This site poses a problem of mixed chemistry. The target is a DUF86 domain-containing protein from Gammaproteobacteria, and the surface in question is built almost entirely from helices. Greasy side chains and small alanines and glycines sit there among many arginines and lysines, with a few acids between them. A binder has to cover the greasy parts without stranding the charges. The binder here is a 63-residue minibinder that meets the target mainly through its first and third helices. Everything below is computed, structures and rankings alike: the outcomes are a model's own judgment of each interface, and nothing has been measured.

Target sequence: MAQPDAVEFSYFQEQLMLTQKMVALLRYSFERTTPIAPLFETENFSTQINMEQAEILEGLTARFARLADTLTQKLFRAIDALELTDEGSLIDRFNRMEKRDIVTDAQTLIEMRKLTNKIAHDYVLEDLIPLYQSVFHQCDMLFNVVDAIANYAREQGWA

Starting binder: DDAFLRRLLDFLASFARYVTGNDDDDDDDDEEAMISVFGTPMGAMIAFYFVEDFYIIYLEERQ

Backbone model:
Amino acid sequence: MAQPDAVEFSYFQEQLMLTQKMVALLRYSFERTTPIAPLFETENFSTQINMEQAEILEGLTARFARLADTLTQKLFRAIDALELTDEGSLIDRFNRMEKRDIVTDAQTLIEMRKLTNKIAHDYVLEDLIPLYQSVFHQCDMLFNVVDAIANYAREQGWA
Amino acid sequence: DDAFLRRLLDFLASFARYVTGNDDDDDDDDEEAMISVFGTPMGAMIAFYFVEDFYIIYLEERQ
Repeated sequence: MAQPDAVEFSYFQEQLMLTQKMVALLRYSFERTTPIAPLFETENFSTQINMEQAEILEGLTARFARLADTLTQKLFRAIDALELTDEGSLIDRFNRMEKRDIVTDAQTLIEMRKLTNKIAHDYVLEDLIPLYQSVFHQCDMLFNVVDAIANYAREQGWA
Repeated sequence: DDAFLRRLLDFLASFARYVTGNDDDDDDDDEEAMISVFGTPMGAMIAFYFVEDFYIIYLEERQ
């Protein structure tokens, strides 16, 4: 009796496809950031960075935050809806992703949420090094999560 | 296009709720959350990338 309808399947497929396009854009920014990453180690980062490098880091940050939000608020919820387990808090939502093996440890999703919150509220330039560094180092986890969702959907017969 | 605008506005509101810690579905707070988030320099920059990237995705869907 608890079988999801066609609307829920269509919504999940739409959100997965959108998310995969967001990953492609984030990956583009990630690859352009890789040669900039050694500057994170310098004490005079803000005076060493040029305008092009700043734009690349801003794009990385924005695309990271967008993907984190879409995962949390759209795609994870769509998975929960298909499995009729959509109650509880955001932390419960992350724990379900770990139980599904979409992420190895729900703590990494909690850190993703904390980082996205920091992005929205912390923008003083001299504090940006830890922000950019954290964003850069969390991108692989996001790439892996989206791939794991695609694989999970195939295993469930949703794709 | 109505579908594009609806998708963009939904995404902006969702993001604002997400980063302010207001994860419920109460739409009454969306305007205040969006002003709080997108009225900052970082938030405005994020909004520009959201609009640009969504427009690119929209154009690809029409091809």

In the starting model, binder helix 1 lays F11, F15, Y18 and V19 along the target, with D10 pairing with the target's K74. Helix 3 adds M42, M45, I46, Y49, F50, D53 and I57, and D53 forms salt bridges with the target's R63 and R66. This design is the first reference.

The first round makes one replacement, R to Y at position 6 on helix 1. The variant ranks level with the reference, which stays as it is. Neither side chain has a lasting contact with the target, so there is little here for binding to respond to. The one new contact is elsewhere, between binder D23 and the target's L90.

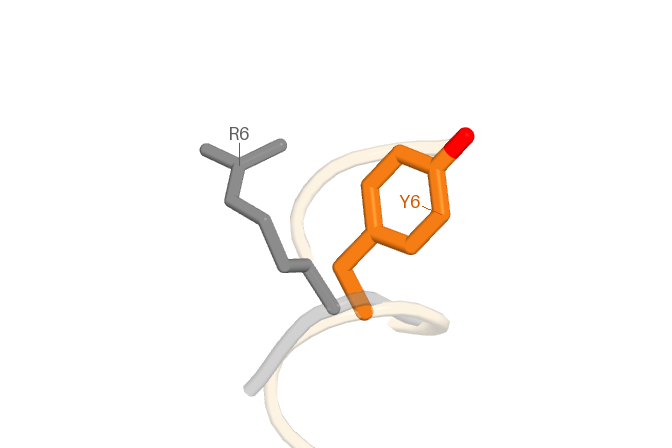
Close-up of R to Y at position 6, with the old side chain gray and the new one orange; no target residue, which would be blue, is close enough to be drawn. Each close-up shows one of several predicted models, with close polar atoms joined by dashes; only those that persist from model to model count as bonds in the text.

Next come two replacements together, D to E at position 27 in the loop and E to L at position 52 on helix 3. The pair ranks higher and becomes the new reference. E27 stays clear of the target, as D27 did, and L52 only grazes the target's R63. Binder F11 gains T70, while Y49 gives up its bond to the backbone of E55 and its own backbone now bonds to R66. These contacts don't clearly explain the gain, or say which replacement earns it.

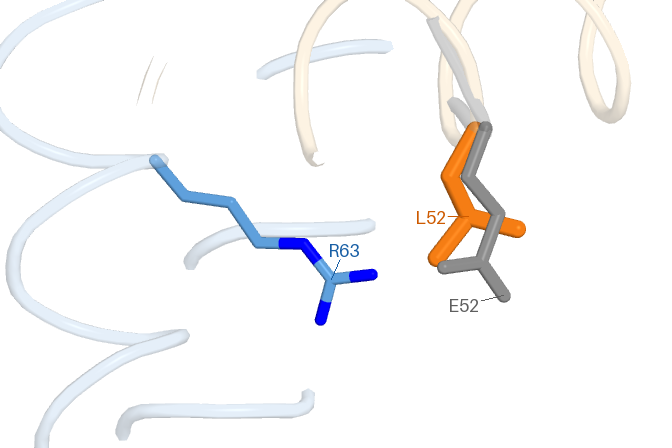
Close-up of E to L at position 52, with the target's R63.

The following round pairs F to S at position 15 on helix 1 with G to N at position 21 in the loop. It is predicted to weaken binding severely, and the reference stands. F15 lies against the target's A65, D69 and T116, whereas G21 makes only slight contact with R113. The model finds no trustworthy placement for the variant, so its new contacts can't be read. Serine is too small to replace the ring's contacts, which may be part of the trouble, but the two changes aren't separated.

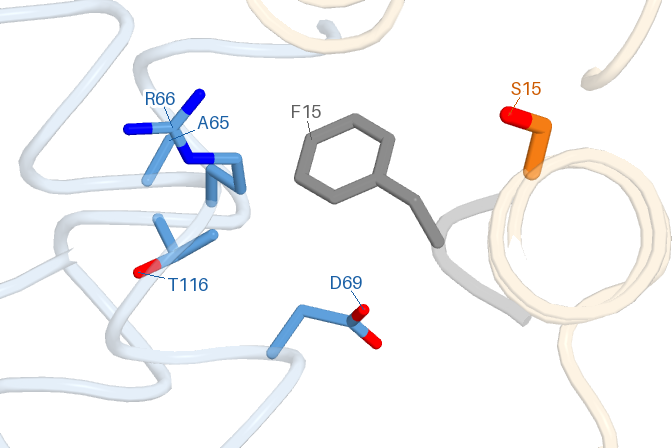
Close-up of F to S at position 15, the variant laid onto the earlier design's pose, with the target's A65, R66, D69 and T116.

At position 18 on helix 1, Y is now replaced by G. The variant ranks lower and is set aside. Y18 reaches the target's A68, D69, T72, Q73, L90, R113 and T116, and its backbone bonds to R113. G18 keeps only faint contact with Q73, R113 and N117. The likely reason is simple: glycine has no side chain to cover this surface.

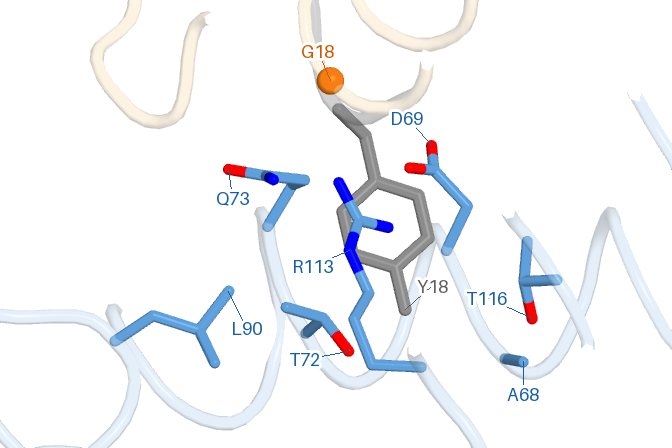
Close-up of Y to G at position 18, with the target's A68, D69, T72, Q73, L90, R113 and T116.

Two neighbors on helix 3 change next, I to Y at position 46 and Y to H at position 49. Together they are predicted to destabilize the complex, so neither is kept. Y46 actually gains, adding T61 and I119 to the A62 contact that I46 had, with a hydrogen bond to T61. H49 touches E58 and A62 but loses G59, R63 and the backbone bond to R66. The smaller ring at 49 may cost more than the larger one at 46 returns, though the pair can't prove it.

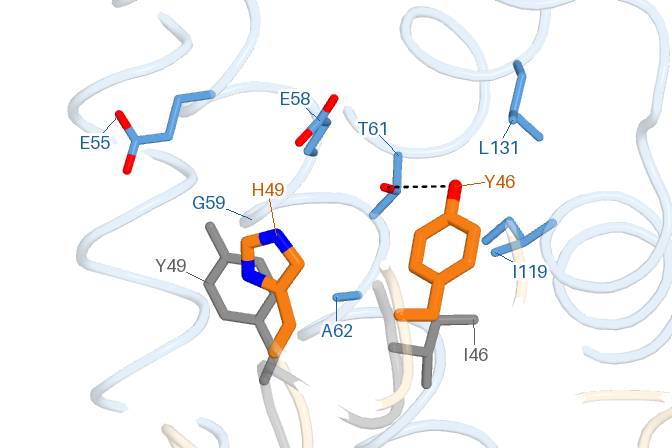
Close-up of I to Y at position 46 and Y to H at position 49, with the target's E55, E58, G59, T61, A62, I119 and L131.

The next pair is F to V at position 11 on helix 1 and I to L at position 46 on helix 3. It ranks higher, and both replacements are carried forward. V11 gives up F11's contacts with the target's L18, M22, T70 and K74 for a light touch on R66. L46 keeps A62 and adds I119, a greasy match that may help. The binder also shifts, trading the R7 salt bridge with E14 and moving the S14 hydrogen bond from D69 to K74, so the gain can't be pinned to either edit.

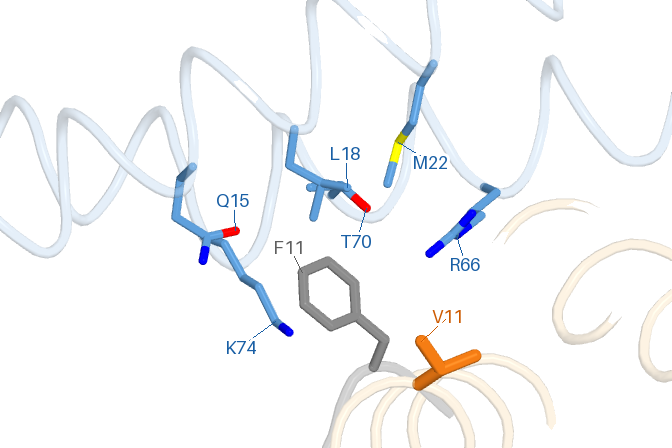
Close-up of F to V at position 11, with the target's Q15, L18, M22, R66, T70 and K74.

Positions 46 and 49 change again, this time L to V and Y to I. The variant ranks lower, and the reference is unchanged. V46 has only a weak hold on A62 and I119, and I49 meets E58 and A62 where Y49 meets G59, A62 and R63. Both new side chains are smaller, which probably leaves the target less well covered.

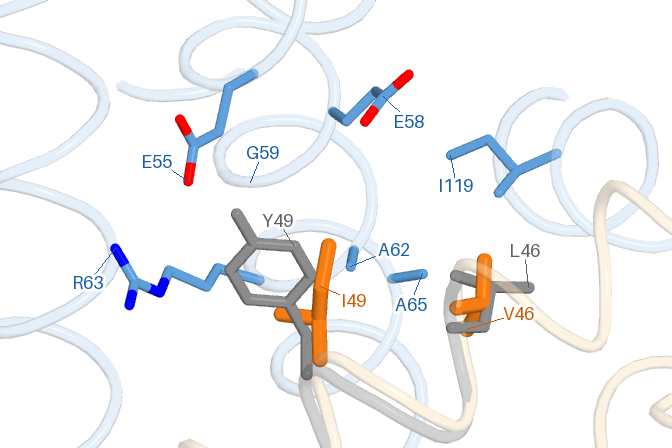
Close-up of L to V at position 46 and Y to I at position 49, with the target's E55, E58, G59, A62, R63, A65 and I119.

Another round on helix 3 combines M to R at position 42 with Y to L at position 49. The complex is predicted to be strongly destabilized, and the reference holds. M42 rests against the target's I119, and Y49 against G59, A62 and R63; the variant itself has no reliable pose to inspect. A charged arginine is a poor partner for isoleucine, and leucine lacks tyrosine's ring, so either change could contribute.

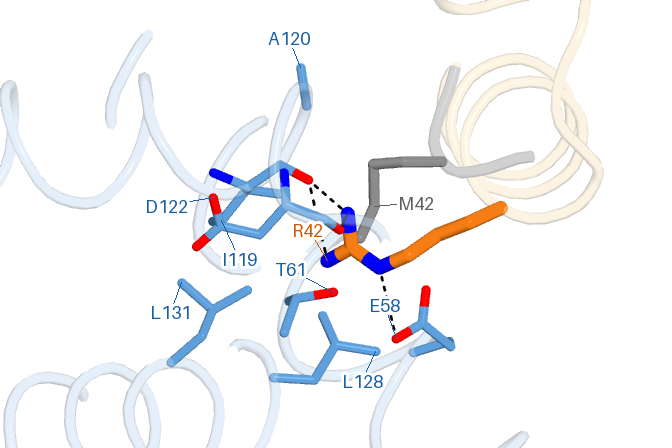
Close-up of M to R at position 42, with the target's E58, T61, I119, A120, D122, L128 and L131.

Position 11 returns alone, V to Y. The variant ranks about equal, so V11 remains. Y11 bonds to the target's Q15 and touches L18, M22, T70 and K74, far more than V11's slight contact with R66. Yet those extra contacts bring no predicted benefit; they come with a shifted pose, in which other contacts are exchanged.

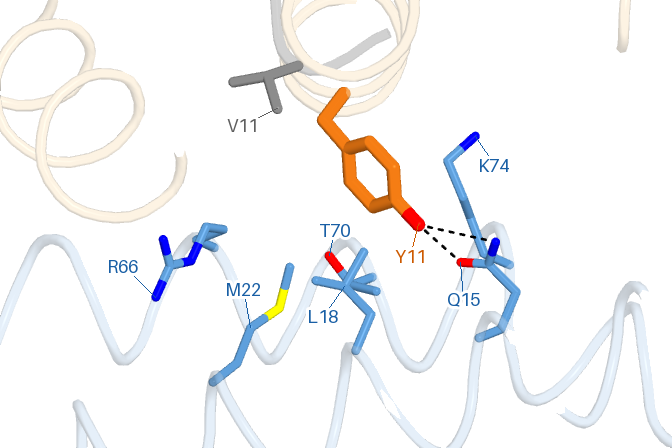
Close-up of V to Y at position 11, with the target's Q15, L18, M22, R66, T70 and K74.

Position 18 is also revisited, Y to K. This single replacement is predicted to weaken binding severely and is dropped. In the current reference Y18 touches A65, D69, T116 and A120 and bonds to the backbone of T116. No dependable pose emerges with K18. Lysine has length but no aromatic ring, and that loss is a plausible cause.

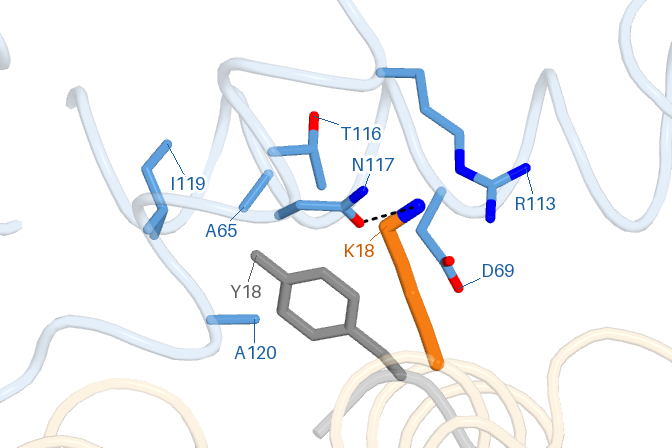
Close-up of Y to K at position 18, with the target's A65, D69, R113, T116, N117, I119 and A120.

Now Y to I at position 49 is tried on its own. It ranks far lower, and Y49 stays. The tyrosine's contacts are with G59, A62 and R63, and the model can't place the variant with confidence. Isoleucine is greasy but has neither the ring nor the hydroxyl, so grease alone seems not to be enough here. The same change ranked less poorly alongside V46, so the size of the penalty is uncertain.

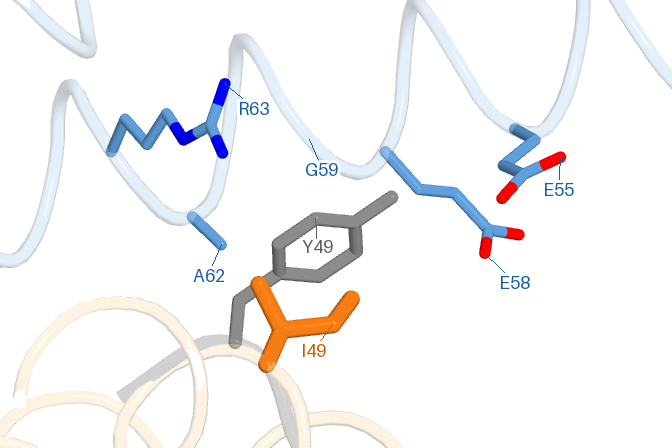
Close-up of Y to I at position 49, with the target's E55, E58, G59, A62 and R63.

The next round joins D to Y at position 29 in the loop with M to I at position 45 on helix 3. The pair ranks far lower and is not kept. D29 has no settled contact with the target, while M45 lies against E58. With no firm pose for the variant, the contacts explain neither the size of the drop nor which edit causes it.

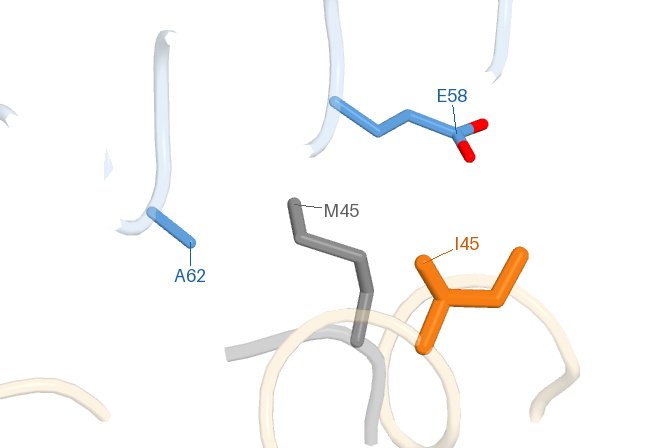
Close-up of M to I at position 45, with the target's E58 and A62.

At position 54 on helix 3, F is replaced by Q. The variant is predicted to strengthen binding greatly and becomes the reference. F54 only brushes the target's R66; Q54 forms a hydrogen bond with it. A polar side chain probably suits this charged neighbor better. The pose shifts too: V11 now meets R66, F15 gains A65, and S14 bonds to D69 again instead of K74.

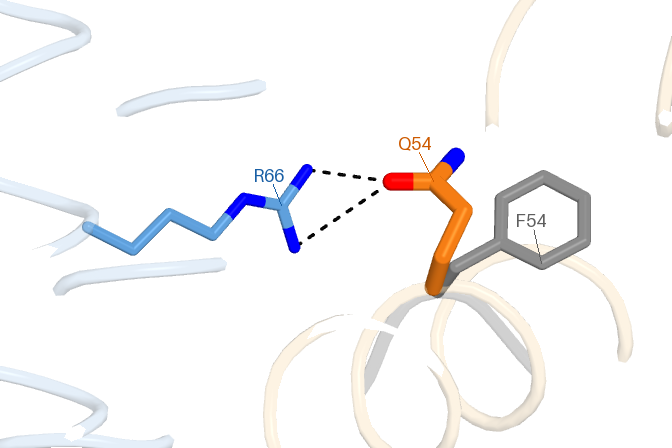
Close-up of F to Q at position 54, with the target's R66.

Helix 3 then takes two replacements, F to S at position 50 and E to R at position 61. Binding is predicted to weaken severely, and both are discarded. F50 covers A62 and R66, and E61 forms a salt bridge with K21. Serine offers little bulk, and R61 would set positive charge near positive charge. Either could do harm, and no sound pose exists to tell them apart.

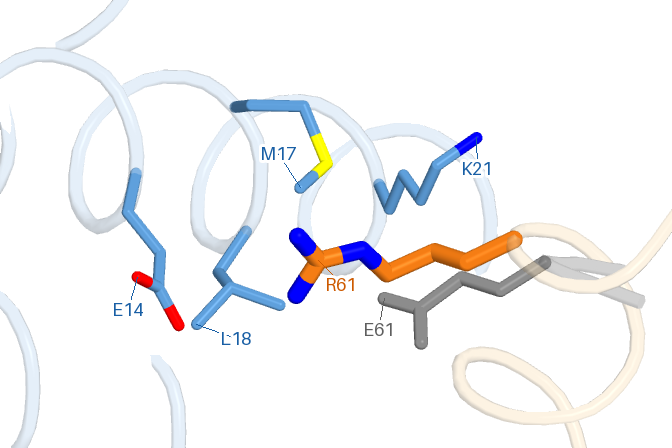
Close-up of E to R at position 61, with the target's E14, M17, L18 and K21.

Y to Q at position 18 is next, together with F to L at position 50. The pair ranks far lower, so Y18 and F50 remain. Q18 keeps D69 and R113 but loses A68, T72, Q73 and T116, along with the hydrogen bond to T72 and the backbone bond to R113. L50 keeps R66 and loses A62. Both changes remove an aromatic ring, a likely shared weakness.

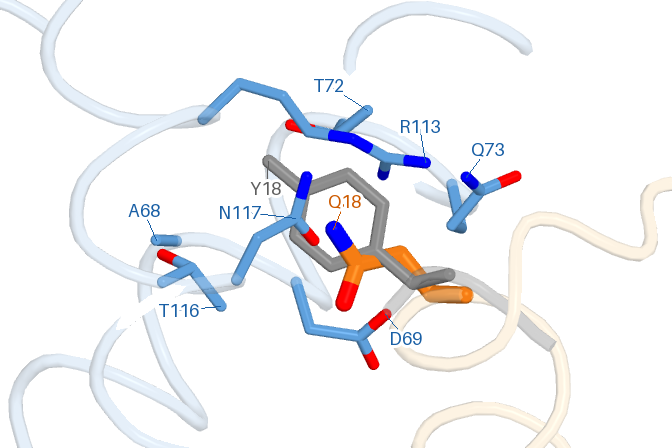
Close-up of Y to Q at position 18, with the target's A68, D69, T72, Q73, R113, T116 and N117.

Two acids are replaced in the next round, D to S at position 24 in the loop and E to N at position 61. The result is a near tie, and the reference is retained. D24 loses its salt bridge with the target's R77, and E61 its salt bridge with K21, which N61 only skims. Binder E60 now pairs with K21, which may soften the loss.

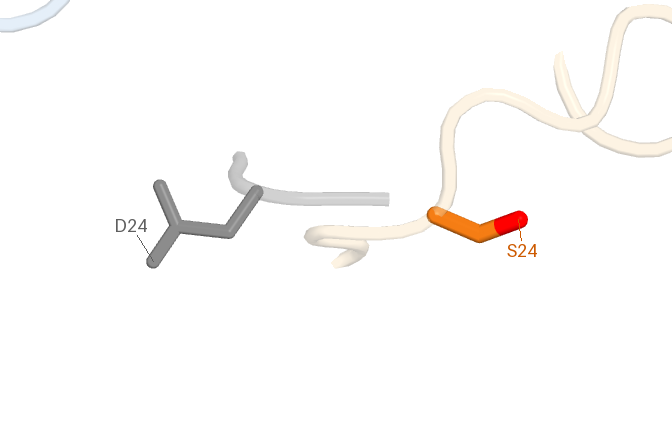
Close-up of D to S at position 24, the old binder laid onto the new pose; no target residue is close enough to be drawn.

The acid at position 53 on helix 3 is replaced too, D to A. The variant ranks far lower and is rejected. D53 touches L25 and R63 and forms a salt bridge with R63. Alanine has no charge to offer that arginine, the probable cost, though the variant has no credible pose to confirm it.

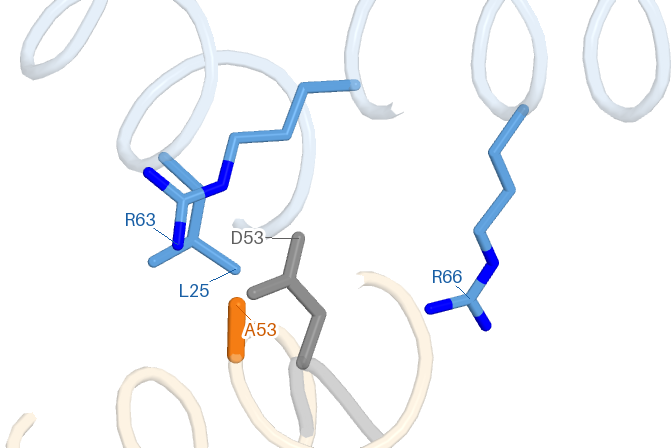
Close-up of D to A at position 53, the variant laid onto the earlier design's pose, with the target's L25, R63 and R66.

The overall best is therefore the design that gained Q54. It also carries E27, L52, V11 and L46, and it ranks far above the starting binder.

Final binder: DDAFLRRLLDVLASFARYVTGNDDDDEDDDEEAMISVFGTPMGAMLAFYFVLDQYIIYLEERQ

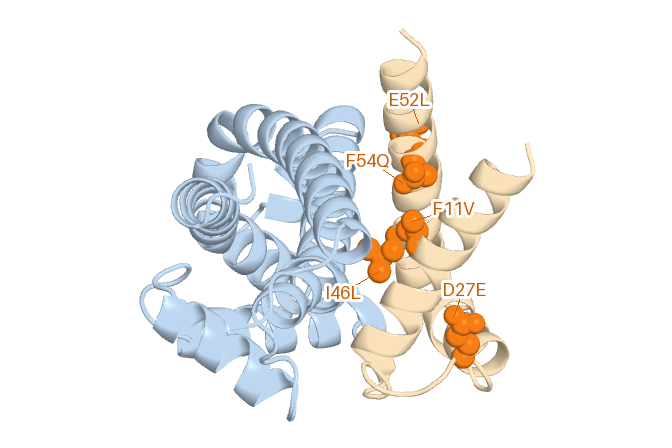
The whole final complex, target pale blue and binder pale orange, with the side chains that differ from the start as orange spheres.

For this target, the predictions favor a binder that keeps tyrosine at 18 and 49. Glycine and lysine at 18 each fail alone, and glutamine fails alongside another change; at 49, isoleucine fails alone, and histidine and leucine fail in pairs. They also favor an acid at 53 to face R63, and a polar, hydrogen-bonding side chain at 54 to meet R66.

Other lessons are looser, because the edits came together. Phenylalanine at 15 and 50 and methionine at 42 and 45 look worth keeping, and leucine at 46 suits the greasy spot by A62 and I119. Position 11 accepts valine or tyrosine equally, and position 6 seems free to vary. The salt bridges from 24 and 61 look dispensable when both go at once, but a positive charge at 61, near K21, is best avoided. Above all, the predictions caution against shrinking the aromatic side chains at the center of the interface, and against counting contacts as if each were a gain.